Researcher: A valine on a helix of the target, barrier-to-autointegration factor, sits ringed by hydrophobic side chains from our nanobody.

The target sequence is: MSSTSQKHRDFVAEPMGEKPVGSLAGIGDVLGRKLEEKGFDKAYVVLGQFLVLRKDEELFREWLKETCGANAKQSRDCSGCLREWCDAFL

The starting nanobody is: QVQLVESGGGLVQAGGSLRLSCAASGRTDGIFIMGWFRQAPGKEREFVAVVFLSSGITDYAHSVKGRFTISRDNAKNTVYLQMNSLKPEDTAVYYCAVFRGKPRVGVYQYWGQGTQVTVSS

Predicted complex (target, then binder):
């Protein structure tokens, strides 16, 4: 079972605003830079893709792996972070 | 608010092609995704294709990859869906969608009224 990180708790505690993509759980400096290079510089842009995929976390994790090379843990952390944020604010 | 006007739907024989278009107007600053979804009777609405406006990156549902192509007009907030090799299972109401960034919420979704695509065998 994965545990909730402080990064995750911080992200879901408030509206995301213009926070950088690296604010998402599972997205560190390396993945964040790769996402930024492809125009996914803000967390809300990545949220946009999550919503495009209708919050289907399996599809989202595959997209994330293809787009920036996220591994299984990083992908799960990011998708769970986005799901929980959506549950709280959408 | 964003207004969306879809066009290009209709009746076509299997194997045929259609081109859908969707023009966004109104408050278009901050739109970062444009795309297409569809809903067949008695089914859930499903993702078809999207383009990220800043990067030009696209994504497609598995069921349409290789047959459908999404594109946009650089000078206009207009997105197109070129649908080739159409099959009866592509029959659905096709909805244009745009996603616009908002500082406090993150993302707002706007939907068109839909355009019917019917593919006869």
């Amino acid at each position: 079972m994965s545990s909730t990180s402080q990064k995750h708790r911080d992200f879901v505690a408030e509206p995301m605003g213009e926070k950088p993509v690296g604010s998402l759980a599972g997205i560190g400096d390396v993945l964040g830079r790769k996402l930024e290079e492809k125009g996914f510089d803000k967390a809300y842009v990545v949220l946009g893709q999550f919503l495009v995929l209708r919050k289907d976390e399996e599809l989202f994790r595959e997209w994330l792996k293809e787009t920036c090379g996220a591994n299984a843990k990083q992908s799960r952390d990011c998708s769970g972070c986005l799901r929980e944020w959506c549950d709280a604010f959408l | 608010q964003v207004q969306l006007v879809e066009s290009g739907g209709g009746l076509v024989q299997a194997g045929g092609s259609l081109r859908l278009s969707c023009a966004a107007s109104g408050r278009t600053d901050g739109i970062f995704i444009m795309g297409w979804f569809r809903q067949a009777p008695g089914k859930e609405r499903e993702f078809v294709a999207v383009v990220f406006l800043s990067s030009g990156i696209t994504d497609y549902a598995h069921s349409v990859k290789g047959r459908f192509t999404i594109s946009r007009d650089n000078a206009k907030n207009t997105v197109y869906l070129q649908m080739n090799s159409l099959k009866p299972e592509d029959t659905a109401v096709y909805y244009c969608a745009v996603f616009r960034g908002k500082p406090r919420v993150g993302v707002y979704q706007y939907w068109g009224q839909g355009t019917q695509v019917t593919v006869s065998s």

That valine is target V52, with each chain numbered sequentially rather than by an antibody scheme. How should I read the outcomes?

Modeller: Both the structures and the effects at their interface are computed, not measured. Each mutant is compared with the reference, the best design so far.

Researcher: What does F99→N in CDR3 do?

Modeller: It is predicted to weaken binding greatly. F99 rests on target L51 and V52, and with asparagine no reliable pose emerges. A small amide probably cannot cover that greasy patch.

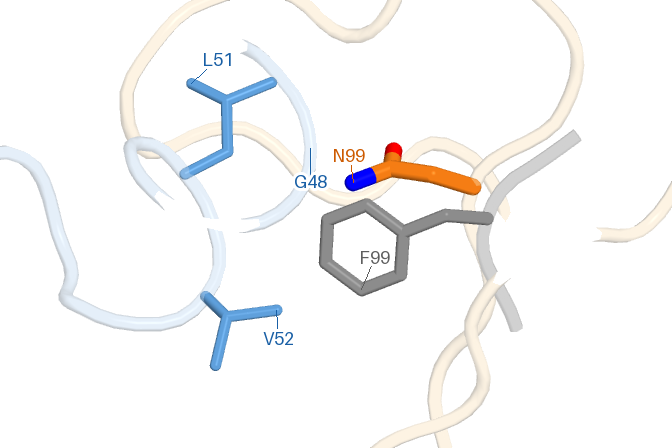
F99→N overlaid on the reference pose near target G48, L51 and V52, with the old side chain gray, the new orange and the target's residues blue. The close-ups each come from a single predicted structure, whose polar contacts are dashed; some don't hold up in repeat predictions, and the text doesn't count them.

Researcher: And F32→N in CDR1 with F99→I?

Modeller: The pair comes out far behind in the prediction, with no dependable placement. F32 lies against target Y44, V45 and G48, where glycine leaves room for a ring. Both swaps remove aromatic rings, so either could be responsible.

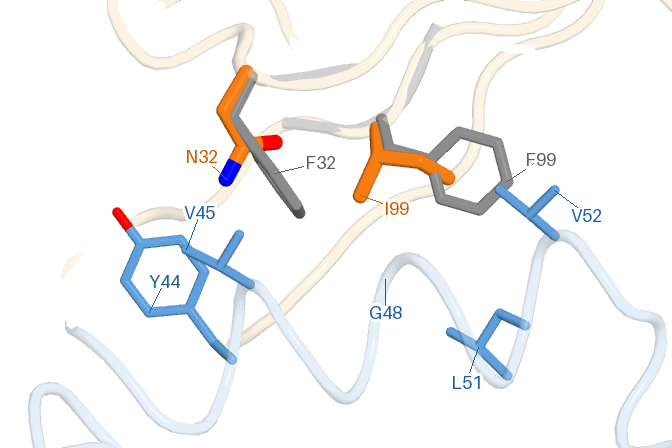
F32→N and F99→I overlaid on the reference pose by target Y44, V45, G48, L51 and V52.

Researcher: What about F32→Y with Q109→Y in CDR3?

Modeller: Predicted binding is sharply reduced, and the pose is uncertain. Q109 only grazes target L51 in the reference. A hydroxyl may not fit where F32 sits, but the two tyrosines cannot be judged separately.

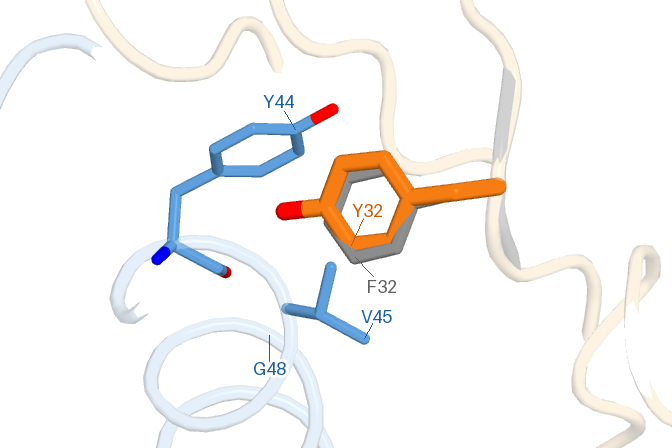
F32→Y overlaid on the reference pose by target Y44, V45 and G48.

Researcher: And F32→I alone?

Modeller: That is predicted to be strongly deleterious, leaving no trustworthy pose. Isoleucine is hydrophobic too, so the surface around target Y44, V45 and G48 seems to need phenylalanine's flat shape.

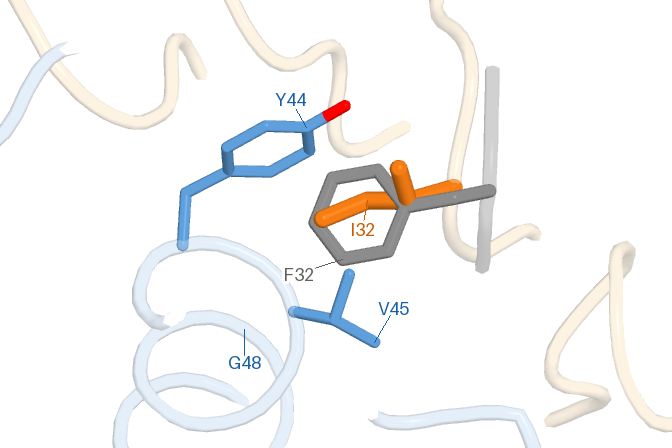
F32→I beside target Y44, V45 and G48.

Researcher: How does F52→Y in CDR2 fare with V105→F in CDR3?

Modeller: This mutant falls far behind in the prediction and finds no settled pose. Binder F52 lies on target F40, V45 and Q49, while V105 brushes target W85 and L90. Either enlargement could crowd the interface.

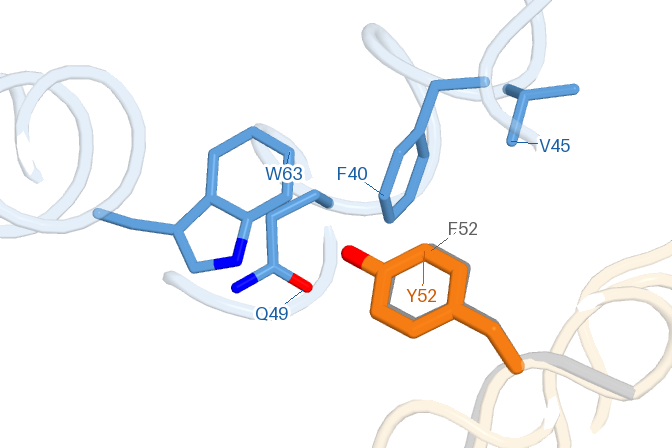
F52→Y overlaid on the reference pose near target F40, V45, Q49 and W63.

Researcher: And F52→Y with R104→E in CDR3?

Modeller: Predicted binding is improved, making this the reference. Y52 keeps the ring's contacts and adds a hydrogen bond to target Q49. Position 104 stays peripheral, skimming target P15 and now G17, while binder Q109 settles against target L51. The credit cannot be divided, but V105→F now looks the likelier problem in the previous mutant.

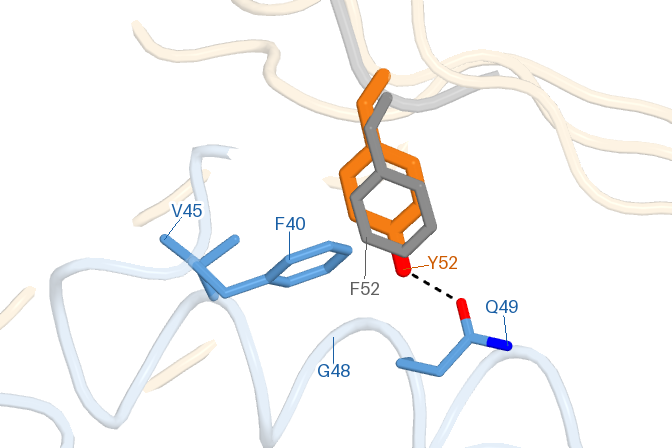
F52→Y among target F40, V45, G48 and Q49.

Researcher: What of S54→K in CDR2 with G101→P in CDR3?

Modeller: Together they are predicted to strengthen binding, and both carry forward. Binder S54 has no consistent partner, whereas lysine just reaches the oppositely charged target D41. Proline turns a glancing contact with target Y44 into real packing and may stiffen the loop. Binder P103 loses its packing against target E18.

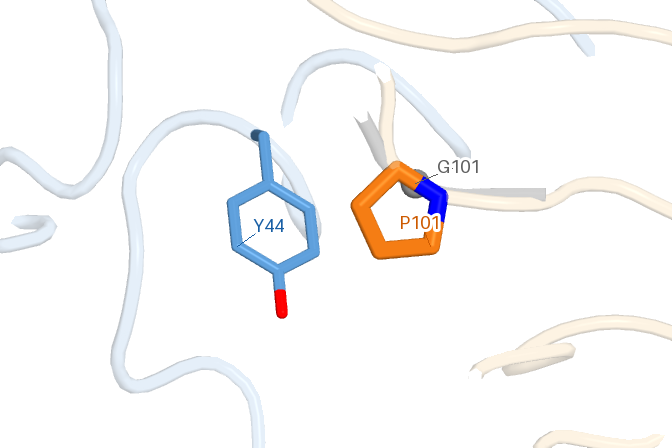
G101→P beside target Y44.

Researcher: And K102→D in CDR3?

Modeller: It comes out ahead in the prediction and joins the reference. Neither side chain holds a contact with the target, yet binder V105 gains packing on target L90, and V107 on target Y44. The effect may be indirect, through loop shape or charge.

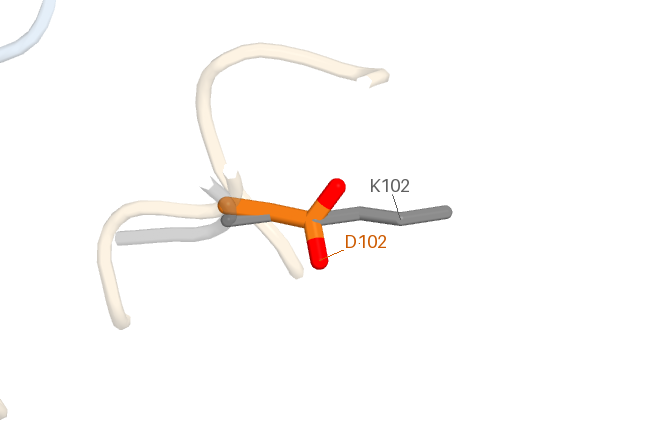
K102→D, with no target residue close enough to draw.

Researcher: What happens with Y52→E and, in CDR3, G106→R?

Modeller: Predicted binding drops steeply, with no reliable pose. Glutamate removes the ring from target F40 and V45. Arginine adds bulk and charge where G106 sits near target M16, Y44, L47 and W85. Either could be enough.

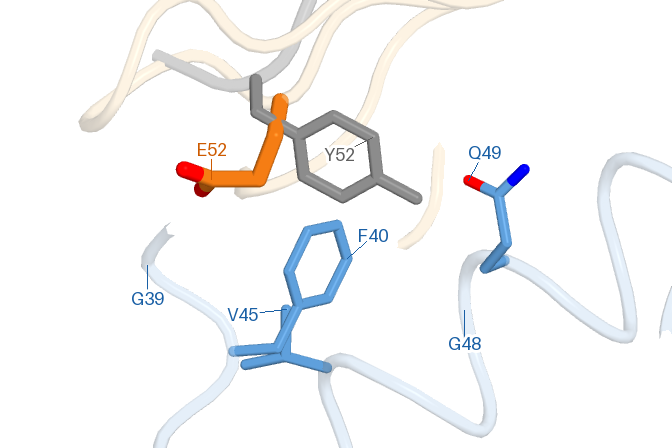
Y52→E near target G39, F40, V45, G48 and Q49.

Researcher: And S55→I in CDR2 with P103→S in CDR3?

Modeller: They are predicted to be deleterious. I55 packs against target K38 and G39, where serine only skims K38, and position 103 still just brushes target P15. The contacts do not explain the loss, though removing proline may loosen the loop.

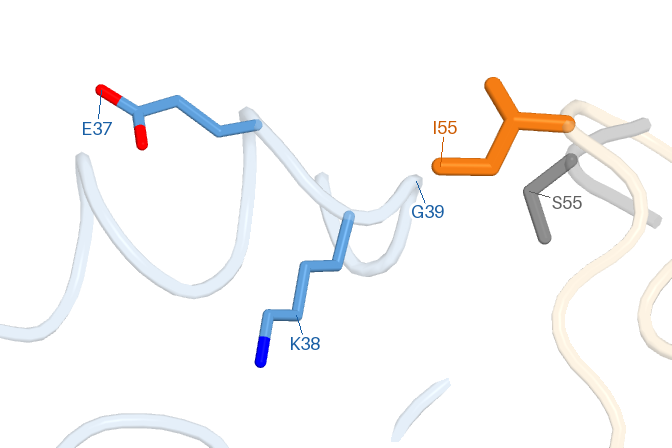
S55→I by target E37, K38 and G39.

Researcher: How about P101→T?

Modeller: It is predicted to weaken binding. Threonine still leans on target Y44, but binder V105 loses its packing with target L90, and V107 with Y44. Proline's constrained backbone may help position the rest of CDR3.

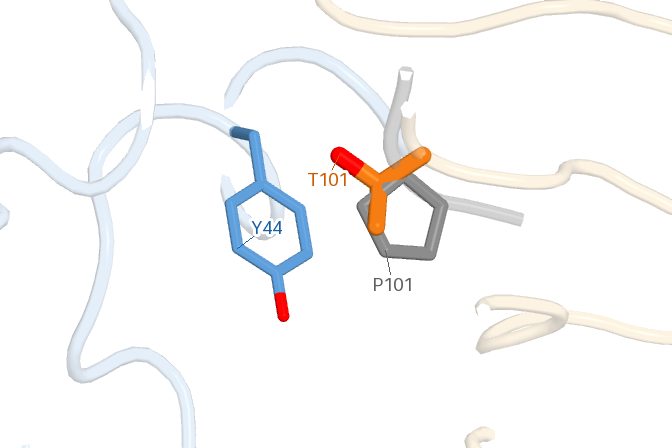
P101→T against target Y44.

Researcher: And G106→F?

Modeller: That mutant lands far behind in the prediction. The ring meets target W85, but the nanobody shifts on the target. Glycine probably lets the loop lie close, in a space too tight for a large side chain.

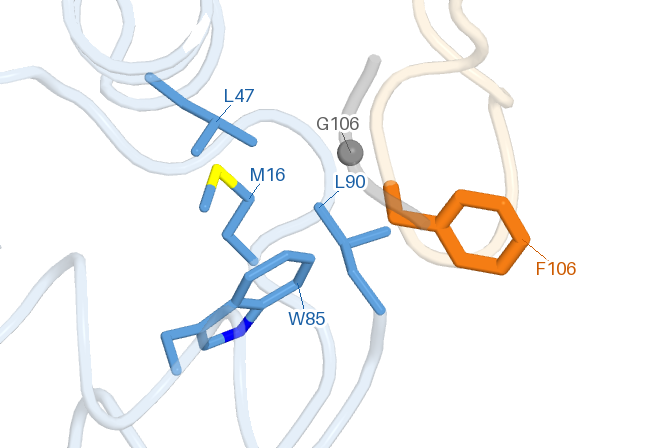
G106→F among target M16, L47, W85 and L90.

Researcher: What does V107→A in CDR3 do?

Modeller: Predicted binding is greatly reduced, and no convincing pose remains. Valine nestles among target Y44, L47 and L51, a hydrophobic hollow that alanine is presumably too small to fill.

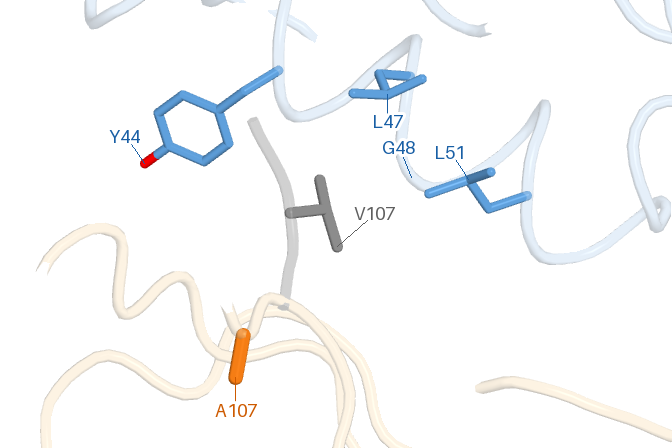
V107→A overlaid on the reference pose by target Y44, L47, G48 and L51.

Researcher: And P103→F with G106→L?

Modeller: The combination is predicted to be highly deleterious, with an unresolved pose. P103 only fringes the site at target P15. Crowding at 106, near target L47 and W85, would fit the other swaps there, though P103→F may contribute.

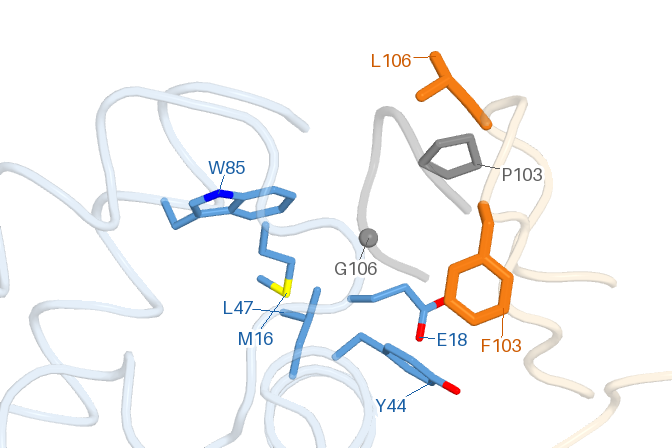
P103→F and G106→L overlaid on the reference pose near target M16, E18, Y44, L47 and W85.

Researcher: What about F99→H?

Modeller: It is predicted to weaken binding severely. F99 covers target G48, L51 and V52, whereas histidine keeps no lasting contact, and framework F37 loses its packing on target R54. A smaller, more polar ring apparently suits this patch poorly.

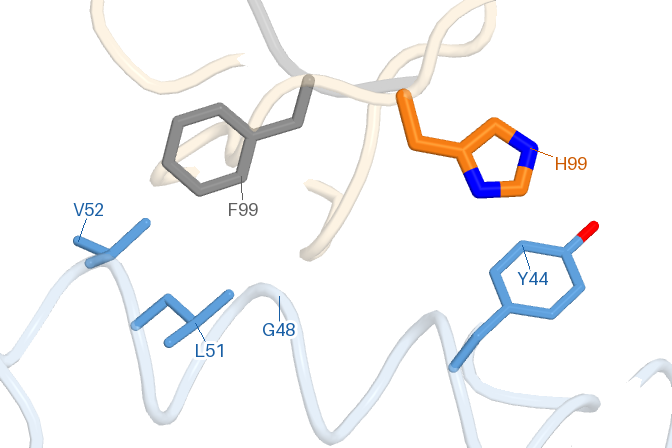
F99→H near target Y44, G48, L51 and V52.

Researcher: And F32→L with Y52→K?

Modeller: The prediction puts them far behind, without a credible pose. Both rings flanking target V45 disappear, along with the tyrosine hydroxyl that bonds to target Q49. Neither swap is isolated.

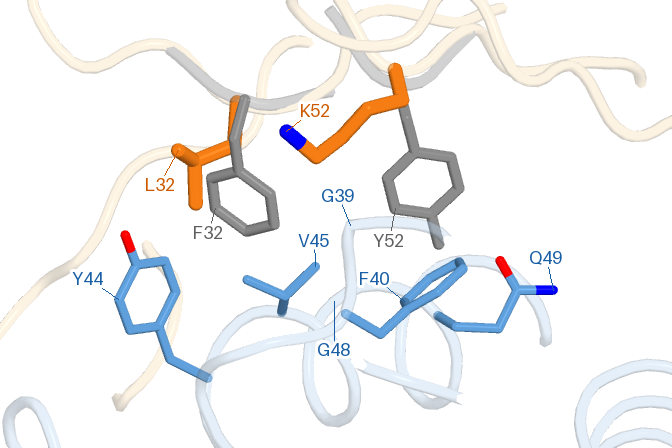
F32→L and Y52→K overlaid on the reference pose by target G39, F40, Y44, V45, G48 and Q49.

Researcher: How do P101→G and P103→Q fare?

Modeller: Predicted binding is reduced. Q103 gains packing on target E18, but G101 only grazes target Y44, and binder V105 slips from target L90. Losing both prolines may leave CDR3 too flexible.

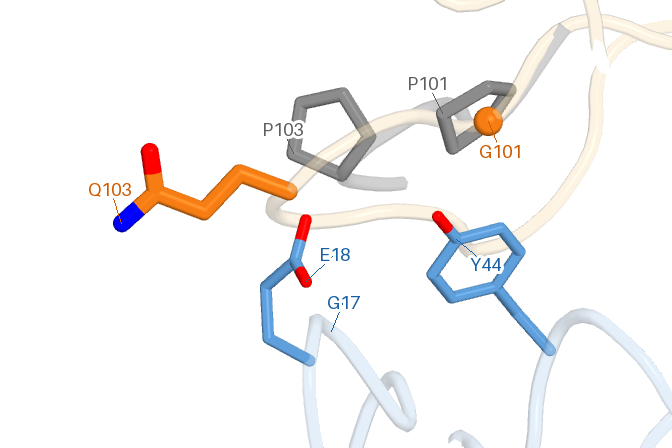
P101→G and P103→Q near target G17, E18 and Y44.

Researcher: And V105→I with V107→I?

Modeller: They come out behind in the prediction. I105 still meets target L90, and I107 keeps target L47 and L51 but loses Y44. Binder Y52 gains a hydrogen bond to the backbone of target Q49, which does not compensate. The extra bulk may disturb a snug fit.

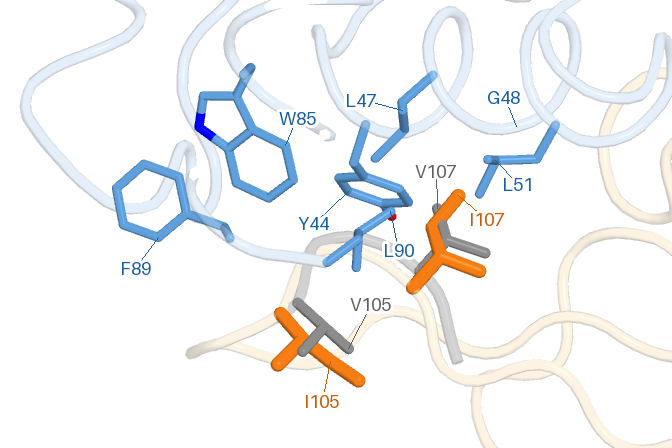
V105→I and V107→I among target Y44, L47, G48, L51, W85, F89 and L90.

Researcher: Which design is best overall?

Modeller: The one carrying F52→Y, S54→K, G101→P, K102→D and R104→E. It is far ahead of the start in the prediction, with a confidently modelled interface in which binder K54 forms a salt bridge with target D41.

Its sequence is: QVQLVESGGGLVQAGGSLRLSCAASGRTDGIFIMGWFRQAPGKEREFVAVVYLKSGITDYAHSVKGRFTISRDNAKNTVYLQMNSLKPEDTAVYYCAVFRPDPEVGVYQYWGQGTQVTVSS

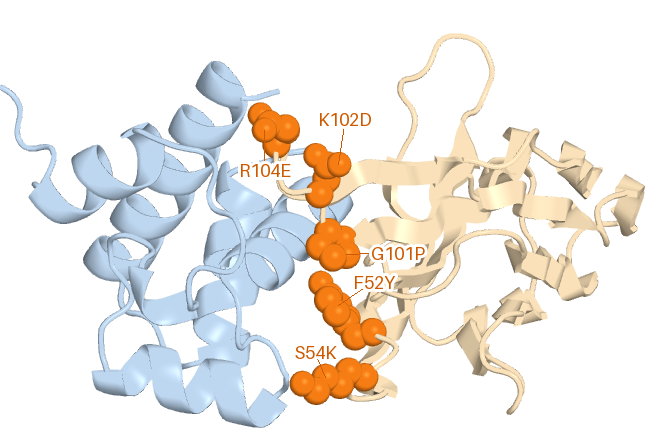
The final complex, with the target pale blue, the binder pale orange and the side chains that differ from the start as orange spheres.

Researcher: So what does this target want?

Modeller: The predictions favor close hydrophobic cover of the target helix from Y44 to L53. On the binder, that means phenylalanine at 32 and 99, valine at 107, and tyrosine at 52, which both packs and hydrogen-bonds to target Q49. Binder I33, F37, F47 and V50 surround target V52, while D59 bonds to target Q49 and R45 to the backbone of target R54, though none of these is varied.

In CDR3 they favor proline at 101, aspartate over lysine at 102 and glycine at 106. K54 and E104 belong to improved designs, but only alongside other swaps. The things to avoid are smaller or polar replacements for the central rings, shrinking V107, removing P101, and adding bulk at 105 to 107, where even a new contact can accompany weaker predicted binding.